# Substitutions in an antibody Fv against HspR

The target is the bacterial heat shock protein HspR: MCDYDEPLYLISVVAKILGVHPQTLRQYEKEGLIEPSRTDGKMRLYSQRDMDKIKTILRLTRDMGVNLAGVDIILRLKEKLDELDNLNKELQDALHKHSKNTKTPTKNLNTPTNFYELILFKK

The starting Fv, numbered sequentially along each chain, is: VH: EVQLVQSGAEVKKPGESLKISCKGSGYDFTDYYISWVRQMPGKGLEWMGFIDPYDSDTNYAPSFQGQVTISADKSISTAYLQWSSLKASDTAMYYCARIGGEISPRTLGSWGQGTLVTVSS VL: DIQMTQSPSSLSASVGDRVTITCRASQSVSKFLAWYQQKPGKAPKLLIYAASTLQSGVPSRFSGSGSGTDFTLTISSLQPEDFATYYCQQMKSSPHTFGQGTKVEIK

The two are predicted to dock like this:
């Protein structure tokens, strides 16, 4: 079973599977939108994670008309959102453990949408 | 049809320079790596290195690093193998091969016919 | 570097024999192993890739098996045109090393 992050594919294979020209993939790399592995002796190799990221880029450009600068911003914002979501989960776990030790209920920790909106919009 | 056509046989003396060529046709030359393989008389295959013809990024086997130069001119779909000073031990058949095929990635799927290089005094 | 060791170095067999050639890698190459056939005076020809997948146009008497470090090329019924030298090659990592070759001679 192949690991999701294992570099498996040459650029020509990725291009054929995803229905794009290899030049497009080189442009995405040049723009910093993808970073395929070079660890297998400097051959450019793509993982399944890279393939899925490229699919997202293609959807944003072809289906939604977003230019590459916009795609870069969207991907960076998604990464920040994922980081904040993970931090929120860690904070909720820490508050749950603290509340268990201090007898304070953590009832409102299960309403994440309101909590995130308050944090994001107040800053 | 994918074809790799190599330059003709060479007879050289030690100390001379040499540049042999490998011209690819029937596919987009910059989409695939080109590898070079040496076969000394009566011996097995030795992997020498590869080049990405798009940006000329190269990788060499350790035993060939600094001994040969791999290069490409993408405007004419041609890869090169070059020596600045040949040795008698460079006498061998040299193949170029394309890395990958339609659905067969990590392979040498298409090969040139070979270039015989003879170095003798 | 990953070393590839083929066994045997040579063999003689009769038409119709089952022939087995092995290839051992010094560390795991996953399934990134290919088999090539080379006849005298000719460039190598790809037979098997990804350890076990038969290249288009290659007769079905050829098969490959293995993953990781131990690989096998099998010719189920040797034919006169199978006189050749066979090489394995790993393409897991650079340098993309070949085995030393196995010469198959037909009696």
């Amino acid at each position: 079973m192949c690991d999701y992050d294992e570099p498996l594919y040459l650029i020509s294979v990725v291009a054929k599977i995803l229905g794009v020209h290899p030049q497009t993939l080189r442009q995405y790399e040049k723009e910093g939108l993808i970073e395929p592995s070079r660890t297998d002796g400097k051959m450019r190799l793509y993982s399944q994670r890279d393939m899925d990221k490229i699919k997202t880029i293609l959807r944003l450009t072809r289906d939604m008309g977003v230019n590459l600068a916009g795609v870069d911003i969207i991907l960076r914002l998604k990464e920040k959102l994922d980081e904040l979501d993970n931090l929120n989960k860690e904070l909720q776990d820490a508050l749950h453990k603290h509340s268990k030790n201090t007898k304070t209920p953590t009832k409102n920790l299960n309403t994440p949408t309101n909590f995130y909106e308050l944090i994001l919009f107040k800053k | 049809e994918v074809q790799l056509v190599q330059s003709g046989a060479e007879v050289k003396k030690p100390g001379e320079s040499l540049k042999i060529s490998c011209k690819g046709s029937g596919y987009d030359f910059t989409d695939y790596y080109i590898s070079w393989v040496r076969q000394m008389p009566g011996k097995g295959l030795e992997w020498m290195g590869f080049i990405d013809p798009y940006d000329s990024d190269t990788n060499y086997a350790p035993s060939f690093q600094g001994q040969v130069t791999i290069s490409a001119d993408k405007s004419i779909s041609t890869a090169y193998l070059q020596w600045s000073s040949l040795k008698a031990s460079d006498t061998a058949m040299y193949y170029c091969a394309r890395i990958g095929g339609e659905i067969s990635p990590r392979t040498l799927g298409s090969w040139g016919q070979g270039t015989l290089v003879t170095v003798s005094s | 570097d990953i070393q590839m060791t083929q066994s045997p170095s040579s063999l003689s067999a009769s038409v119709g024999d089952r022939v087995t050639i092995t290839c051992r890698a010094s560390q795991s190459v996953s399934k990134f192993l290919a088999w090539y056939q080379q006849k005298p005076g000719k460039a190598p020809k790809l037979l098997i890739y990804a350890a076990s997948t038969l290249q288009s146009g290659v007769p079905s008497r050829f098969s490959g098996s293995g993953s990781g470090t131990d690989f096998t090329l099998t010719i189920s019924s040797l034919q006169p045109e199978d006189f050749a030298t066979y090489y394995c090659q790993q393409m897991k990592s650079s340098p993309h090393t070949f085995g030393q070759g196995t010469k198959v001679e037909i009696k």

All structures and outcomes here come from computation, and none has been measured in an experiment.

## Light S94->N

With light S94->N, predicted binding is essentially unchanged. The serine, in CDR-L3, only grazes the target loop at D40 and G41, whereas asparagine rests against G41 and makes a backbone-to-backbone hydrogen bond with D40. Salt bridges also appear from heavy D55 to target R44 and from heavy R106 to target E6. These additions bring no clear benefit, and the starting design remains the parent.

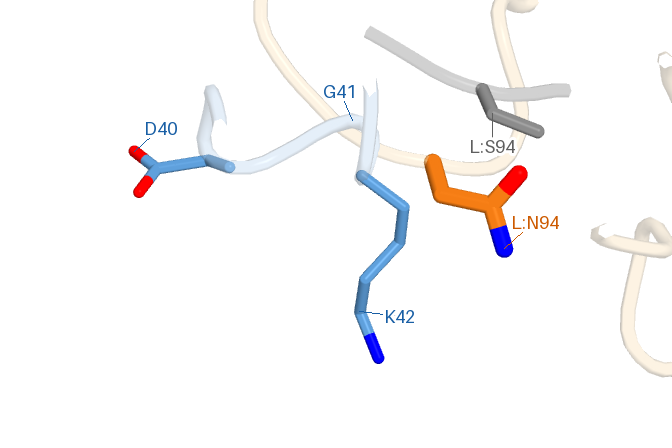
Light S94->N is shown near target D40, G41 and K42, with the old side chain gray, the new one orange and the target blue. Dashes in these pictures mark polar contacts in a single prediction; the text goes by what most predictions agree on, which may be fewer bonds.

## Heavy D31->G + light S93->F

Heavy D31->G + light S93->F gives a better predicted binder. In CDR-H1, the aspartate's packing against target P22 gives way to a hydrogen bond from the glycine backbone to target S12. In CDR-L3, phenylalanine lies against target D40, which serine hardly reached, and neighboring light K92 gains a backbone hydrogen bond with target G41. A closer fit by either loop could explain the gain. Both substitutions enter the parent.

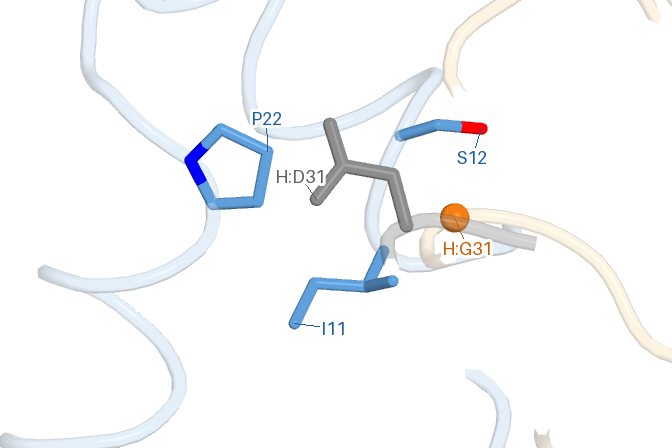
Heavy D31->G is shown with target I11, S12 and P22.

## Heavy F50->V + heavy N59->K

The candidate with heavy F50->V + heavy N59->K is far less likely to bind, by the model. In the parent's CDR-H2, F50 rests on target K42 and M43, and N59 on K42. The candidate cannot be placed reliably on the target, so its contacts are unknown. A lysine beside target K42 may be repelled, and valine offers less surface than phenylalanine, but neither effect is isolated. The parent stays.

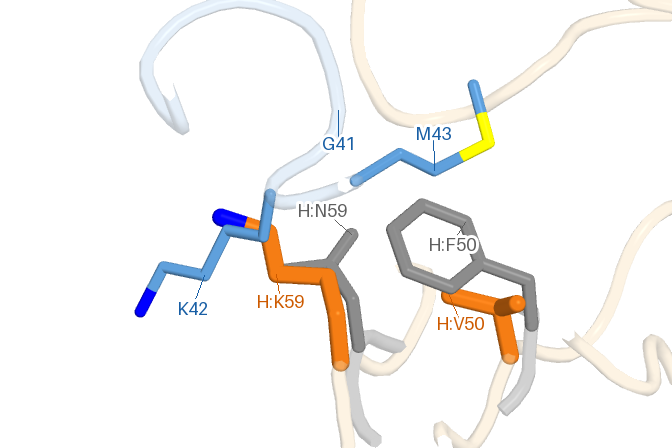
Heavy F50->V + heavy N59->K is shown with target G41, K42 and M43.

## Heavy G31->D + heavy D52->T

Predicted binding is much weaker with heavy G31->D + heavy D52->T. The restored aspartate contacts target I11, S12 and P22 and pairs with R26, but the glycine's hydrogen bond to S12 goes. Threonine in CDR-H2 makes no lasting contact, whereas D52 formed salt bridges with target R26 and R44. Moving the negative charge appears to be a poor trade, though either substitution could be responsible. Neither is kept.

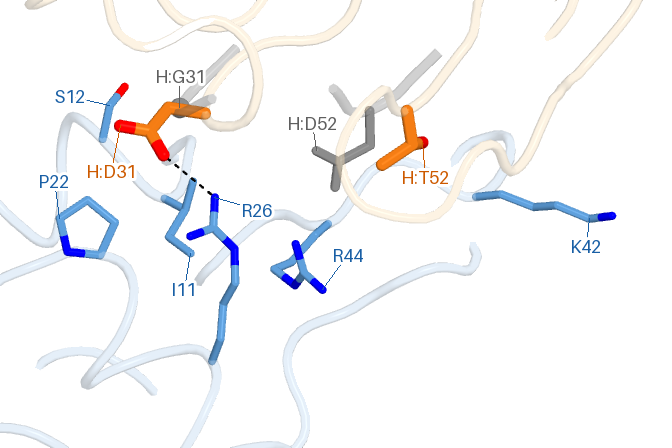
Heavy G31->D + heavy D52->T is shown with target I11, S12, P22, R26, K42 and R44.

## Heavy Y32->K + heavy F50->L

Heavy Y32->K + heavy F50->L is predicted to destabilize the complex severely. The CDR-H1 tyrosine lies against target S12, which lysine only brushes. Leucine retains the contact with target M43 but not K42, and heavy R106 also leaves M43. Replacing these aromatic rings plausibly loosens the packing at separate parts of the interface, and the parent is retained.

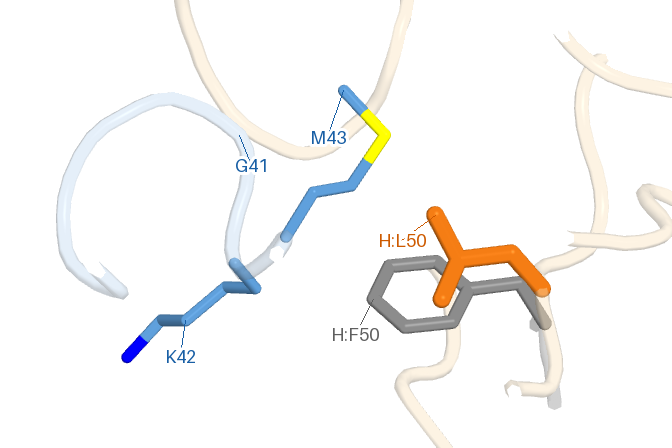
Heavy F50->L is shown with target G41, K42 and M43.

## Heavy F50->T + heavy I103->V

Heavy F50->T + heavy I103->V leaves predicted binding about the same. Threonine gives up the ring's contacts with target K42 and M43, while CDR-H3 position 103 has no persistent contact with either side chain. Light M91 now packs against target M43 and may compensate. The parent does not change, but heavy F50 appears replaceable in this setting, so its loss alone is an insufficient explanation for the earlier declines.

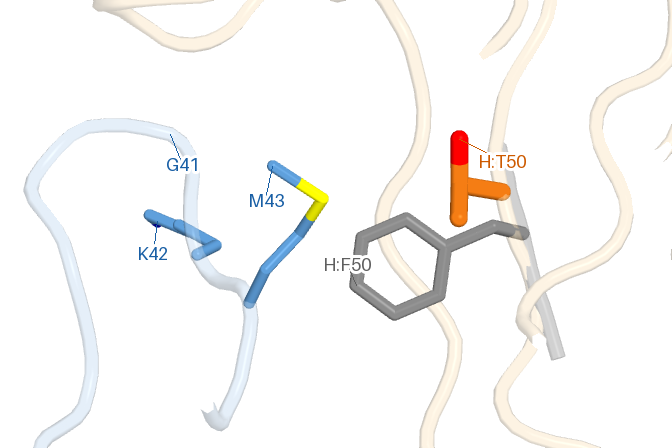
Heavy F50->T is shown with target G41, K42 and M43.

## Heavy D28->A + heavy Y32->L

Combining heavy D28->A + heavy Y32->L makes a poorer predicted binder. Position 28 stays peripheral, skimming target H21 instead of P22. Leucine still packs against target S12, as tyrosine did, but the hydrogen bond from heavy G31 to S12 disappears. CDR-H1 may sit less well on this helix with the smaller, nonpolar side chains. The pair is dropped.

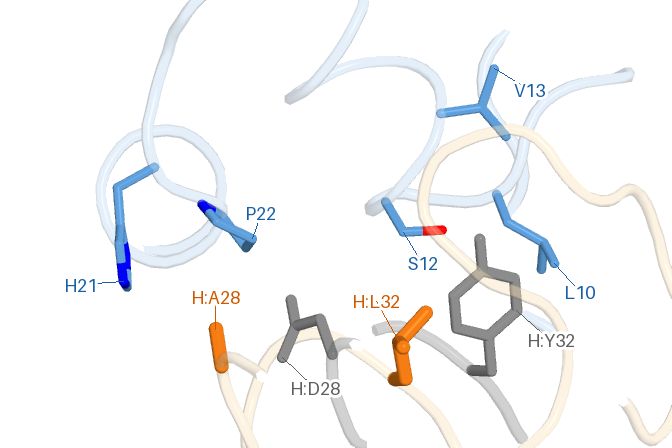
Heavy D28->A + heavy Y32->L is shown with target L10, S12, V13, H21 and P22.

## Light F32->Y + light K92->D

Predicted binding is improved by light F32->Y + light K92->D. The CDR-L1 phenylalanine scarcely meets target E6, while tyrosine, with its added hydroxyl, hydrogen-bonds to it. Position 92 keeps its backbone bond to target G41 despite the charge reversal. Heavy D28 gains a hydrogen bond to target S12, while the salt bridges from heavy D52 to target R26 and heavy D55 to target R44 are lost. The new hydrogen bonds may account for the gain, although the substitutions are not tested separately. This candidate becomes the parent.

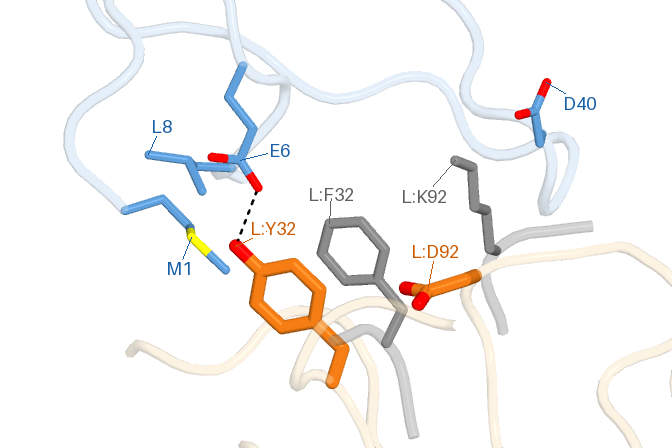
Light F32->Y + light K92->D is shown with target M1, E6, L8 and D40.

## Heavy T107->N

Heavy T107->N is predicted to stabilize the complex. Neither threonine nor asparagine at this CDR-H3 position holds a contact with the target, and heavy G31 loses its hydrogen bond to target S12. The contacts therefore do not explain the gain, which might come from the shape of the loop. The substitution is carried forward.

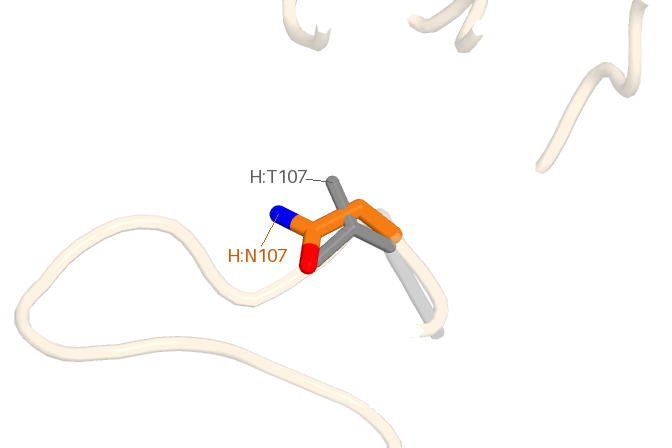
Heavy T107->N is shown, with no target residue near enough to draw.

## Heavy G31->A + light S94->F

With heavy G31->A + light S94->F, predicted binding is reduced. Alanine presses against target S12, which glycine only skims. Phenylalanine repeats the contacts that serine makes in this parent: a backbone bond to target D40 and packing against G41 and K42. Heavy Y32 and Y54 gain hydrogen bonds to target S12 and Q23, respectively, but heavy D28 loses its bond to S12 and heavy I99 leaves target M43. Even a methyl group at position 31 may shift CDR-H1, though the phenylalanine could also contribute. The parent stands.

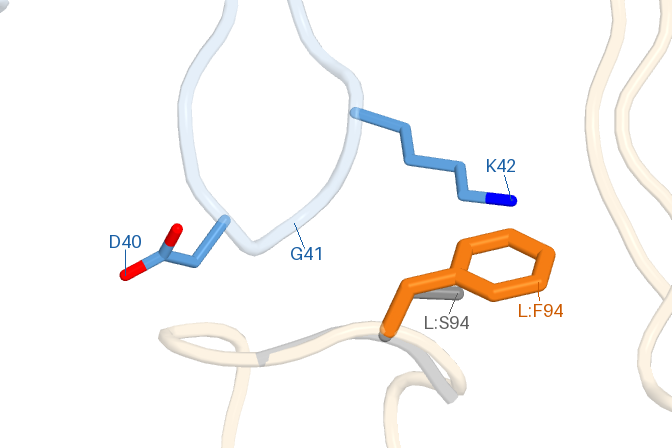
Light S94->F is shown with target D40, G41 and K42.

## Heavy G100->S + heavy I103->V

Heavy G100->S + heavy I103->V is less likely to bind, by the model. Serine loses the glycine's faint contact with target L10, and valine still grazes target L8 and Y9 but no longer V13. New interactions, including a salt bridge from heavy E102 to target K16 and a backbone bond from heavy S104 to target L8, do not rescue it. Since I103->V appeared earlier in a neutral pair, lost glycine flexibility in CDR-H3 is a possible cause. Neither substitution is adopted.

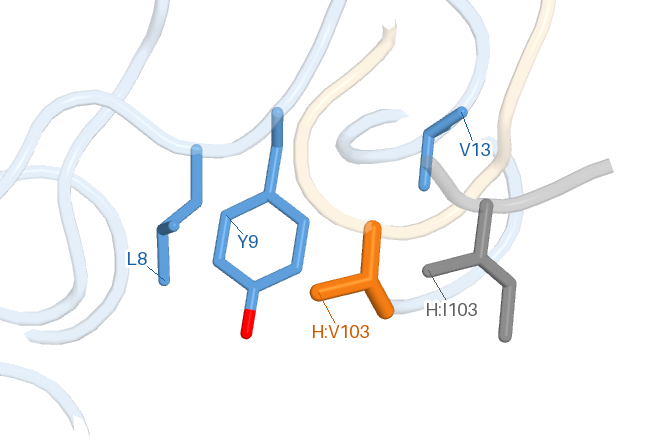
Heavy I103->V is shown with target L8, Y9 and V13.

## Heavy G31->Y + heavy Y54->Q

The pair heavy G31->Y + heavy Y54->Q yields a much poorer predicted binder. The new tyrosine packs against target S12 and P22, where glycine made little contact, and heavy Y32 again replaces heavy D28 as the hydrogen-bond partner of S12. Glutamine in CDR-H2 still lies against target R26 but lacks an aromatic face for the arginine. Crowding at position 31, loss of that ring, or both may be to blame. The parent is kept.

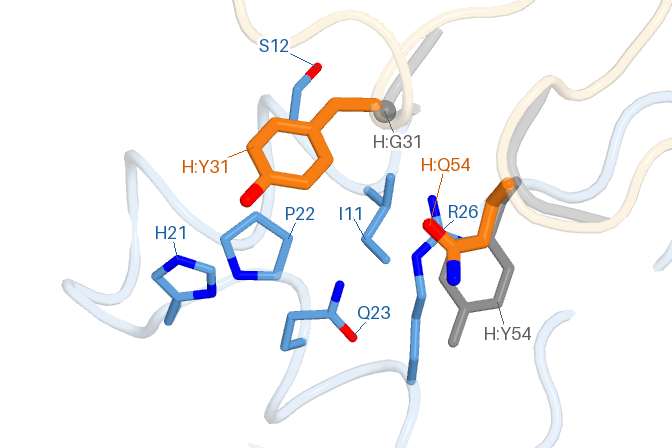
Heavy G31->Y + heavy Y54->Q is shown with target I11, S12, H21, P22, Q23 and R26.

## Heavy F50->Y + heavy I103->L

Predicted binding is sharply reduced by heavy F50->Y + heavy I103->L. Tyrosine keeps the packing on target M43 and hydrogen-bonds to the backbone of G41 and M43, but it and heavy N59 both lose K42. Light D92 and S94 lose their backbone bonds to target G41 and D40, and leucine gives up the isoleucine's slight contacts. The hydroxyl may disturb the fit of CDR-L3 against this target loop, though it is not tested alone. The candidate is set aside.

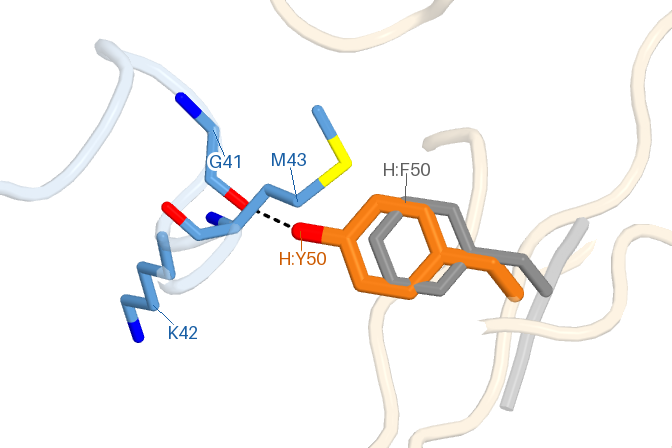
Heavy F50->Y is shown with target G41, K42 and M43.

## Heavy G31->M + heavy P105->W

Heavy G31->M + heavy P105->W is predicted to destabilize the complex. Methionine adds packing against target I11, S12 and P22, but heavy D28 again loses S12. In CDR-H3, proline nests against target L8, L10 and L45, whereas tryptophan only brushes L8, suggesting that it is too large for this patch. Light Y32 also loses its bond to target E6. Renewed salt bridges from heavy D52 and D55 to target R44 do not offset the changes, and the parent stays.

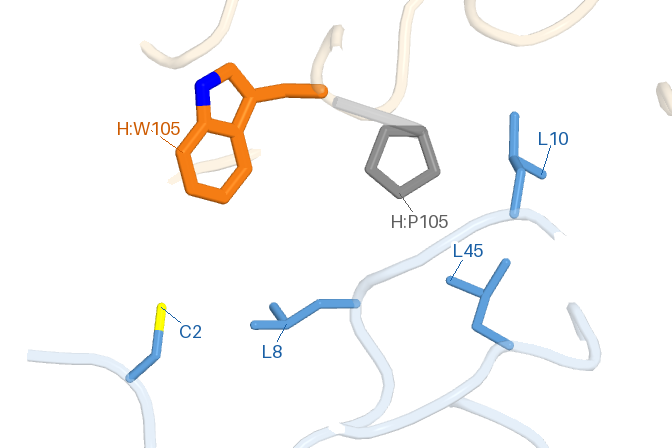
Heavy P105->W is shown with target C2, L8, L10 and L45.

## The resulting design

The best design carries heavy D31->G + heavy T107->N + light F32->Y + light K92->D + light S93->F. It is a far better predicted binder than the start, and its interface is modelled with confidence.

Its sequence is: VH: EVQLVQSGAEVKKPGESLKISCKGSGYDFTGYYISWVRQMPGKGLEWMGFIDPYDSDTNYAPSFQGQVTISADKSISTAYLQWSSLKASDTAMYYCARIGGEISPRNLGSWGQGTLVTVSS VL: DIQMTQSPSSLSASVGDRVTITCRASQSVSKYLAWYQQKPGKAPKLLIYAASTLQSGVPSRFSGSGSGTDFTLTISSLQPEDFATYYCQQMDFSPHTFGQGTKVEIK

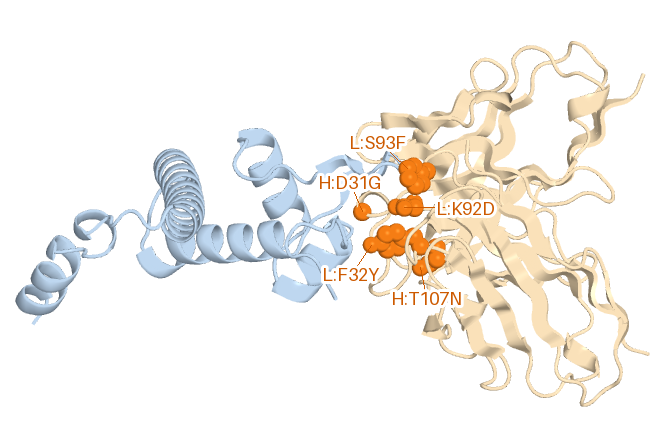
The final complex is shown with the target pale blue, the binder pale orange and the side chains that differ from the start as orange spheres.

## What the predictions favor against HspR

The predictions favor hydrophobic cover for target M43, supplied by heavy Y33, F50 and I99 and light H96, and a compact residue such as heavy P105 against target L8, L10 and L45. The target's D40–G41 loop is held by backbone hydrogen bonds from light D92 and S94, with the ring of light F93 alongside. Polar partners complete the interface: light Y32 for target E6, heavy D28 for target S12 and heavy D57 for target R38. Aromatic heavy Y32 and Y54 rest on target S12 and R26, respectively, and every candidate replacing either has weaker predicted binding.

The model also favors glycine at heavy 31 and, for reasons the contacts leave open, asparagine at heavy 107. It argues against larger residues at heavy 31, bulk at heavy 105, lysine at heavy 59, and removal of heavy D52 or G100. Heavy 50 is risky to change, although threonine is tolerated in one pair. These cautions all come from paired substitutions, so each is provisional. Added salt bridges alone are a poor guide, and the predictions favor preserving the packing and backbone fit already in place.